A histidine on one of the target's helices was the landmark of this site, with the nanobody's CDR1 and CDR2 gathered around its ring. The target was guanosine-3',5'-bis(diphosphate) 3'-pyrophosphohydrolase from Alphaproteobacteria, and the binder was a 115-residue VHH. All structures and outcomes here were computed, with nothing measured at the bench.

Target sequence: MPEPVFTALKPGPPRLEETAALAGHLHAGQVDKAGQPYIGHLVRVSRHLLRLFPDATPDERHAAWLHDAVEDTATTPEDLRALGYSETVIAIVRAVTKTDAAISYAERIDLMAREAPLGALRVKLADLSDNSDPARLATLPPERAASLGARYRAAIARLTEELAARG

Starting nanobody: QVQLQESGGGLVQAGGSLRLSCAVSGIIFSKYLLYWYRQAPGKQRELVAIITSSGLIRYADSAKGRFTISRDNTKNTVYLQMDNLKPEDTAVYYCNAQRGKDRYWGQGTQVTVSS

Predicted complex (target, then binder):
């Protein structure tokens, strides 16, 4: 018997709402430090991207939803390519994915500022905006919240400076 | 003790059809993303299709219009219907289940398409 087909057979890249749904499935069962579903972070990062960069490109918007997929799930860049995501989306995701290199957070941010594509800096700033939210930091012990807050402010300053320099 | 067992592979003439099945045990099947991958001799393994727990489906460009992925959560089984097969579809086909960082592979089933 024929199997039911209820999917749209779409040429080209996924629609943004499909990417948001995919990200929710990829991170299913994961929680943030407050025990809330991880998808909430992705929703807020997507909103921050548009708030900070009203001219965010479609690629940057897709990458914001997917920015932790390679880091926090078994998803690979090759999976993203097969699913129809552009090399620009994949490059942004790679650039914001933490490696196991033995470098400090500040060194990692500086490396990103020097070498990453424009969209990666934008996505990382959106990510940092959610991470540095006072309400989220308030869930941590005060010394840890102060330490992370200072780290995030320094990262935001460095990446903002680089975006201004690029022009 | 997660197990994924593919079946339905075989030899088929170009233009023909095959239906692959993958029976899954040891997980809460309805919560997992299900994938079909394939690997031709001498090539890297590549994604063919994905179906999510909510029914979102995406295909690799090589599979569009010819292949259909589906799932039956009551049988804990994911399917790949392959139509209008071509010699370049010859490969070992693997099912895969993923949730977060957990990813489980089947042993694979051989599909051979003769010209």
């Amino acid at each position: 018997m024929p199997e039911p087909v209820f999917t749209a057979l779409k040429p080209g890249p996924p629609r943004l709402e499909e990417t948001a749904a995919l990200a929710g499935h990829l991170h299913a069962g994961q929680v943030d430090k407050a025990g809330q579903p991880y998808i909430g972070h992705l929703v807020r990062v997507s909103r921050h991207l548009l708030r900070l960069f009203p001219d965010a490109t479609p690629d940057e918007r897709h990458a914001a939803w997917l920015h932790d997929a390679v880091e926090d799930t078994a998803t690979t860049p090759e999976d993203l390519r097969a699913l129809g995501y552009s090399e620009t989306v994949i490059a942004i995701v790679r650039a914001v994915t933490k490696t196991d290199a033995a470098i400090s957070y500040a060194e990692r941010i500086d490396l990103m500022a020097r070498e990453a594509p424009l969209g990666a800096l934008r996505v990382k700033l959106a990510d940092l905006s959610d991470n540095s939210d006072p309400a989220r930091l308030a869930t941590l012990p005060p010394e840890r919240a102060a330490s992370l807050g200072a780290r995030y402010r320094a990262a935001i300053a460095r990446l903002t400076e680089e975006l201004a320099a690029r022009g | 003790q997660v197990q994924l067992q593919e079946s339905g592979g075989g030899l088929v003439q170009a233009g023909g059809s095959l239906r692959l099945s993958c029976a899954v045990s040891g997980i809460i099947f309805s919560k997992y993303l299900l994938y079909w991958y394939r690997q031709a001799p001498g090539k890297q393994r590549e994604l063919v299709a994905i179906i999510t727990s909510s029914g979102l489906i995406r295909y690799a460009d090589s599979a569009k219009g010819r292949f259909t992925i589906s799932r039956d959560n009551t049988k804990n089984t994911v399917y790949l219907q392959m139509d209008n097969l071509k010699p370049e579809d010859t490969a070992v086909y693997y099912c895969n289940a993923q949730r977060g960082k957990d990813r489980y592979w089947g042993q694979g089933t051989q599909v051979t398409v003769s010209s």

Numbering runs sequentially along each chain, without an antibody scheme. At the start, binder Leu33, Thr52, Ser53 and Ser54 surrounded that histidine, target His25. Framework residues Tyr37 and Leu47 met the target helix carrying Asp79, Ala82 and Leu83, while CDR3 lay along the target loop from Glu71 to Ala74. Each variant was made from the current lead, meaning the best design up to that point, and compared with it.

The first mutation was Ser54Asp in CDR2, where the serine hydrogen-bonded to target His25. The binder with Ser54Asp was predicted to be a stronger hit than the starting design. Aspartate kept the hydrogen bond and also packed against the histidine, and binder Lys64 picked up target Leu9. A carboxylate is a good partner for an imidazole NH, which may explain the gain. This variant became the current lead.

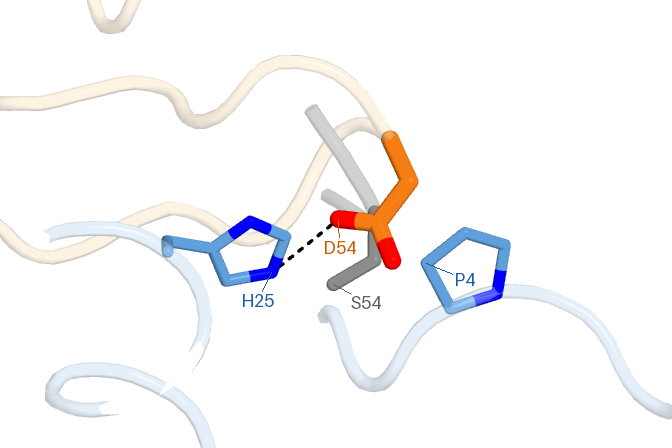
Ser54Asp near target Pro4 and His25, with the old side chain in gray, the new one in orange and target residues in blue. These views use one predicted model apiece and draw its polar contacts as dashes; a bond that most other predictions lack is treated as absent in the text.

Leu33Asn changed a CDR1 leucine that rested against target His25. When it went into the binder, predicted affinity fell. Asparagine hydrogen-bonded to the His25 backbone instead, while binder Gln98 lost its bond to target Thr75 and binder Lys64 left target Leu9. In this background, the polar contact apparently did not repay what was given up.

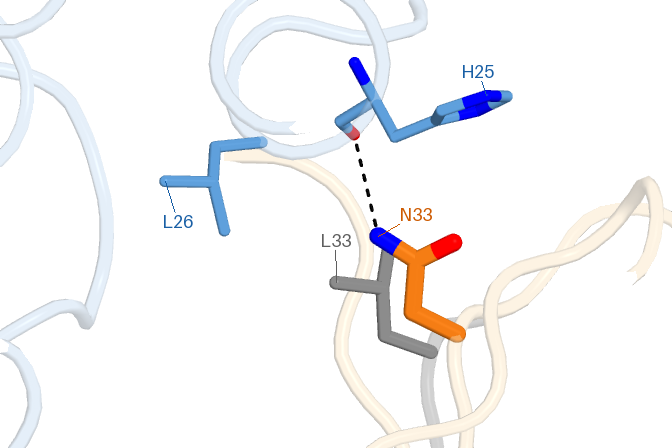
Leu33Asn beside target His25 and Leu26.

Tyr59His replaced a CDR2 tyrosine that only grazed target Phe6. Introducing it kept the modelled affinity about where it was, so the current lead stayed. Histidine settled against target Leu9 as binder Lys64 lost that same contact, possibly an even trade.

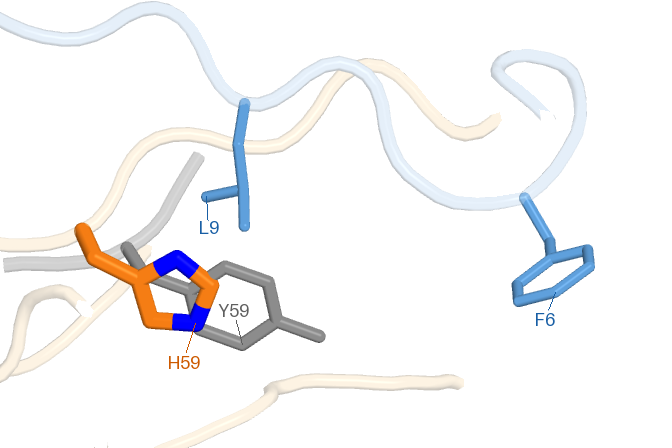
Tyr59His with target Phe6 and Leu9.

Next came Lys101Gln in CDR3, where the lysine lay against target Asp72 and Thr73. The result was computed to be a looser binder than the current lead. Glutamine preserved that packing and added hydrogen bonds to the backbone of target Glu71 and Asp72. Beside these acidic residues, a positive charge was probably worth more than the added bonds.

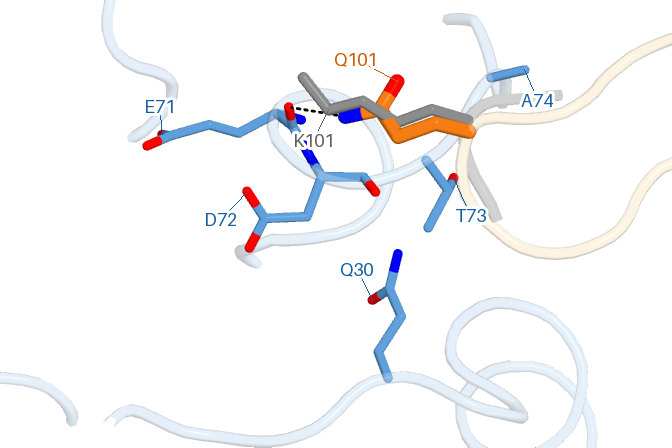
Lys101Gln with target Gln30 and the stretch from Glu71 to Ala74.

Ile57Leu swapped isomers at a CDR2 position that leaned on target Phe6. The binder with Ile57Leu was predicted to be a comparable hit, and it was not carried forward. Leucine made only glancing contact with target Thr7 and Leu9, suggesting that packing at this edge contributed little.

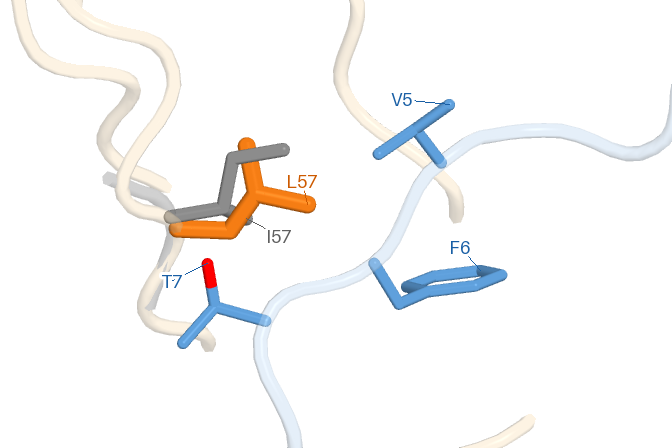
Ile57Leu alongside target Val5, Phe6 and Thr7.

Thr52Gln lengthened a CDR2 side chain that sat against target His25. With this mutation in place, computed affinity dropped. Glutamine still touched His25 and also reached target Leu22, so the contacts did not explain the loss. A compact, branched threonine may simply have been easier to hold in place than a flexible glutamine.

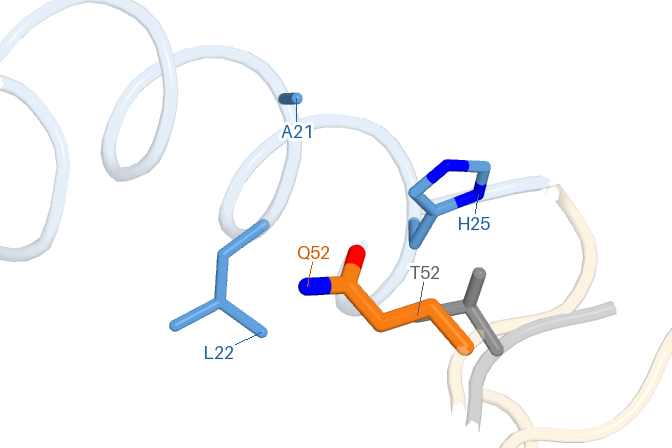
Thr52Gln facing target Ala21, Leu22 and His25.

Lys31Ile, Ser53Gly and Gln98Leu arrived together. In the binder, Lys31 had no lasting target contact, Ser53 brushed target His25, and Gln98 packed against target Ala74 while hydrogen-bonding to Thr75. Introducing the set lowered predicted affinity sharply. Neither Ile31 nor Gly53 engaged the target, and Leu98 kept Ala74 but could not supply the hydrogen bond. Binder Lys101 also lost target Thr73. A loosened CDR3 or a floppier CDR2 could have contributed, but no single mutation could be blamed.

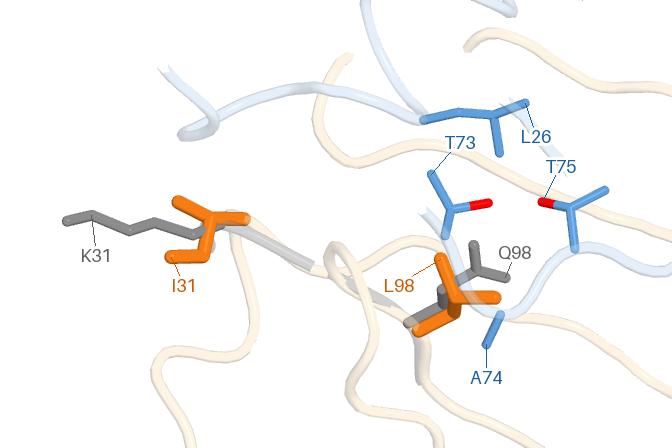
Gln98Leu and Lys31Ile, with target Leu26, Thr73, Ala74 and Thr75.

Arg58Ala cut back a busy CDR2 residue. The arginine formed a salt bridge with target Glu18, hydrogen-bonded to the backbone of Gly12 and Leu83, and packed against Pro14 and Leu83, though it also sat near the like charge of target Lys10. The resulting binder was modelled as about as tight as the current lead, which was retained. Alanine scarcely reached the target, but binder Tyr37 and Leu47 gained packing on target Asp79, and binder Ala60 on target Ala82. Closer framework contact and relief from repulsion may have offset the losses.

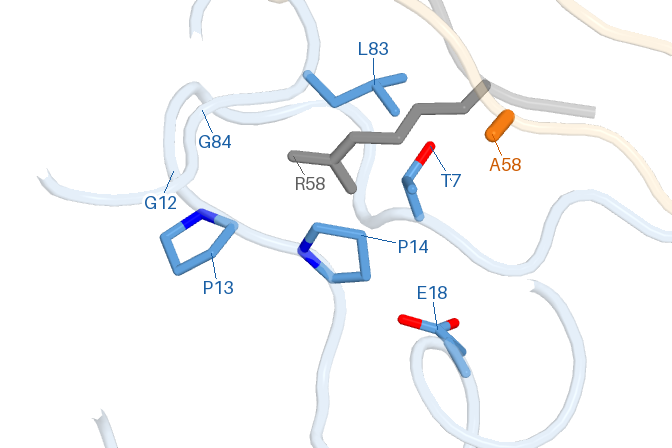
Arg58Ala among target residues including Gly12, Pro14, Glu18 and Leu83.

Another variant combined Asp54Glu, Tyr59Asn and Gly100Asn. Binder Asp54 had held target His25, Tyr59 had skimmed target Phe6, and Gly100 had shared a backbone hydrogen bond with target Ala74. This binder was a weaker predicted hit than the current lead. Asn59 met target Ala8, and Asn100 kept the backbone bond while reaching target Ala28 and Gln30, but Glu54 lost hold of His25. The longer acid may have overshot the histidine, although that mutation was not tested alone.

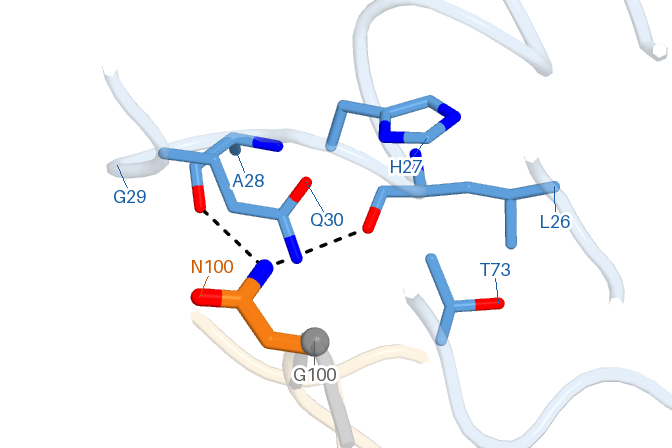
Gly100Asn with target Leu26 through Gln30, and Thr73.

Arg103Tyr replaced a CDR3 arginine that made a salt bridge with target Asp79, lay against Ala74 and bonded to its backbone. When tyrosine went in, predicted affinity fell steeply. Only the Ala74 packing survived at this position, and binder Gln98 and Lys101 lost target Thr75 and Thr73, respectively. The rigid ring may have disturbed how the rest of CDR3 sat on the target loop.

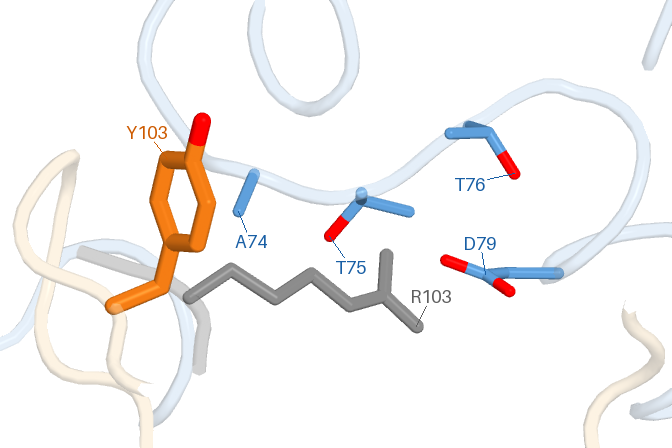
Arg103Tyr next to target Ala74, Thr75, Thr76 and Asp79.

Leu33Gln returned to the binder leucine resting on target His25. Introducing it lowered the computed affinity. Glutamine both packed against His25 and bonded to its backbone, and the framework gained contacts, so the local picture offered no clear cause. As with Leu33Asn, the bond from binder Gln98 to target Thr75 disappeared, hinting at a shift in how the binder was seated.

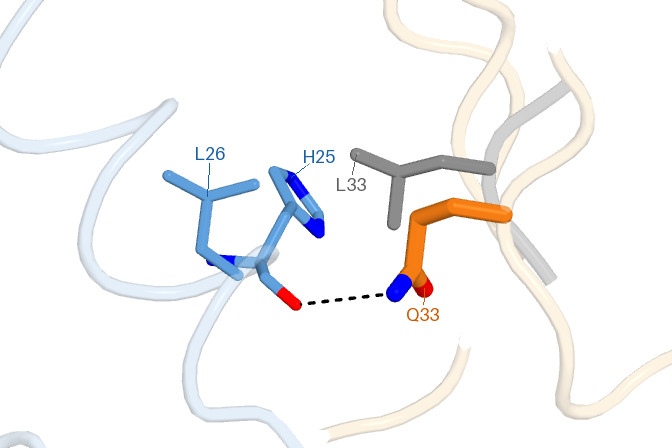
Leu33Gln beside target His25 and Leu26.

Tyr59Leu, Gly100Arg and Lys101Gly were evaluated as a set. The old residues had, respectively, grazed target Phe6, paired with the Ala74 backbone, and lain along Asp72 and Thr73. The result was predicted to be a far looser binder. Leu59 found no stable partner, Arg100 spread over target His27 to Gln30, and Gly101 hardly touched the acidic loop. Losing the lysine was a plausible contributor, given Lys101Gln, but the effects could not be separated.

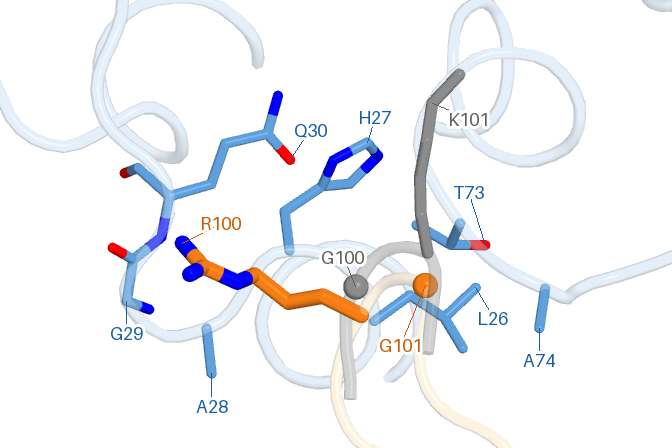
Gly100Arg and Lys101Gly with target Leu26 through Gln30, Thr73 and Ala74.

Arg103Gln revisited the binder arginine that engaged target Ala74 and Asp79. The binder with Arg103Gln was a stronger predicted hit and became the current lead, with Asp54 retained. Like tyrosine, glutamine kept only the Ala74 packing, so the salt bridge was evidently dispensable. Unlike tyrosine, it left the contacts of binder Gln98 and Lys101 intact, perhaps because a slimmer side chain fitted the loop. Elsewhere, binder Tyr37 and Leu47 closed onto target Asp79, binder Leu33 reached target Leu26, and binder Arg58 lost its salt bridge to target Glu18.

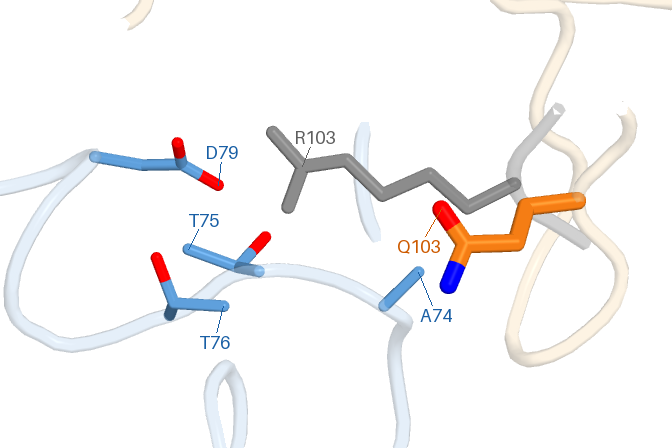
Arg103Gln next to target Ala74, Thr75, Thr76 and Asp79.

Arg58Phe changed the CDR2 arginine, which by now lay against target Glu18 and bonded to its backbone. When phenylalanine was put in, predicted affinity fell a long way. The variant could not be placed reliably on the target, so there were no trustworthy contacts from which to draw a reason.

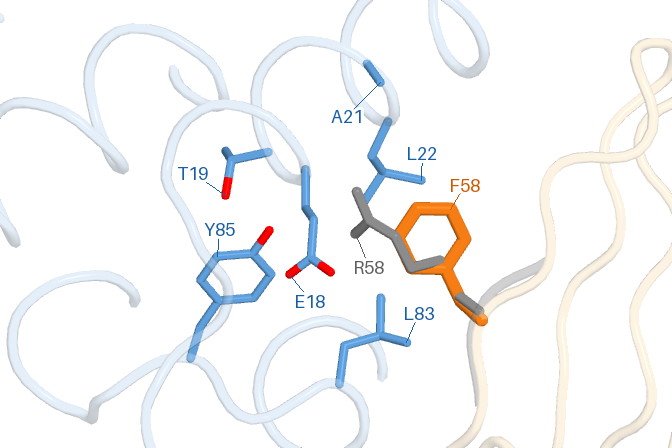
Arg58Phe overlaid on the earlier design's pose, near target Glu18, Leu22, Leu83 and Tyr85.

Ile28Thr, Leu33Asn and Arg58Phe were then combined. Binder Ile28 in CDR1 had no persistent target contact, Leu33 rested on target His25 and Leu26, and Arg58 engaged target Glu18. Introducing all three raised predicted affinity greatly, making this the current lead. Phe58 lay against target Pro14, Glu18 and Leu22, Asn33 bonded to the target His25 backbone, and Thr28 made no consistent contact. Binder Asp61 gained a hydrogen bond to the backbone of target Gly12, and binder Lys64 regained target Leu9. Proline and leucine offer a good surface for an aromatic ring, yet Arg58Phe alone had fared badly, and Leu33Asn had hurt an earlier lead. The combination may have allowed a slightly different seating, with each mutation's share unresolved.

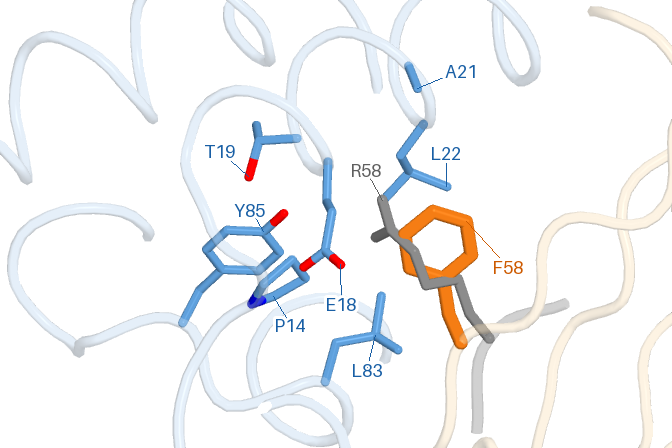
Arg58Phe among target residues including Pro14, Glu18, Leu22 and Leu83.

That variant was the best overall, carrying Ile28Thr, Leu33Asn, Ser54Asp, Arg58Phe and Arg103Gln. It was predicted to bind far better than the start, and its interface was modelled with confidence.

Final nanobody: QVQLQESGGGLVQAGGSLRLSCAVSGITFSKYNLYWYRQAPGKQRELVAIITSDGLIFYADSAKGRFTISRDNTKNTVYLQMDNLKPEDTAVYYCNAQRGKDQYWGQGTQVTVSS

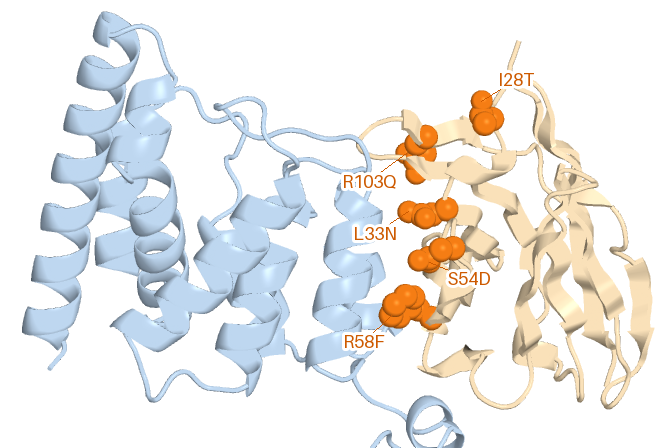
The whole final complex, with the target in pale blue, the binder in pale orange and side chains that differ from the start as orange spheres.

Around target His25, the predictions favored a short acid at binder position 54 and a compact threonine at 52. Along the target's Glu71 to Thr75 loop, they favored a positive lysine at 101 and glutamine at 103, with binder Gln98 and the Gly100 backbone resting on target Ala74. Framework Tyr37 and Leu47 covered target Asp79 and Leu83, though neither was varied, while binder positions 57 and 59 tolerated the single swaps tried. Phenylalanine at 58, against target Pro14 and Leu22, was favored only in company with binder Thr28 and Asn33. The changes to avoid, as modelled, were tyrosine at 103, loss of the charge at 101, glutamine at 52, probably a longer acid at 54, and either an amide at 33 or phenylalanine at 58 introduced on its own.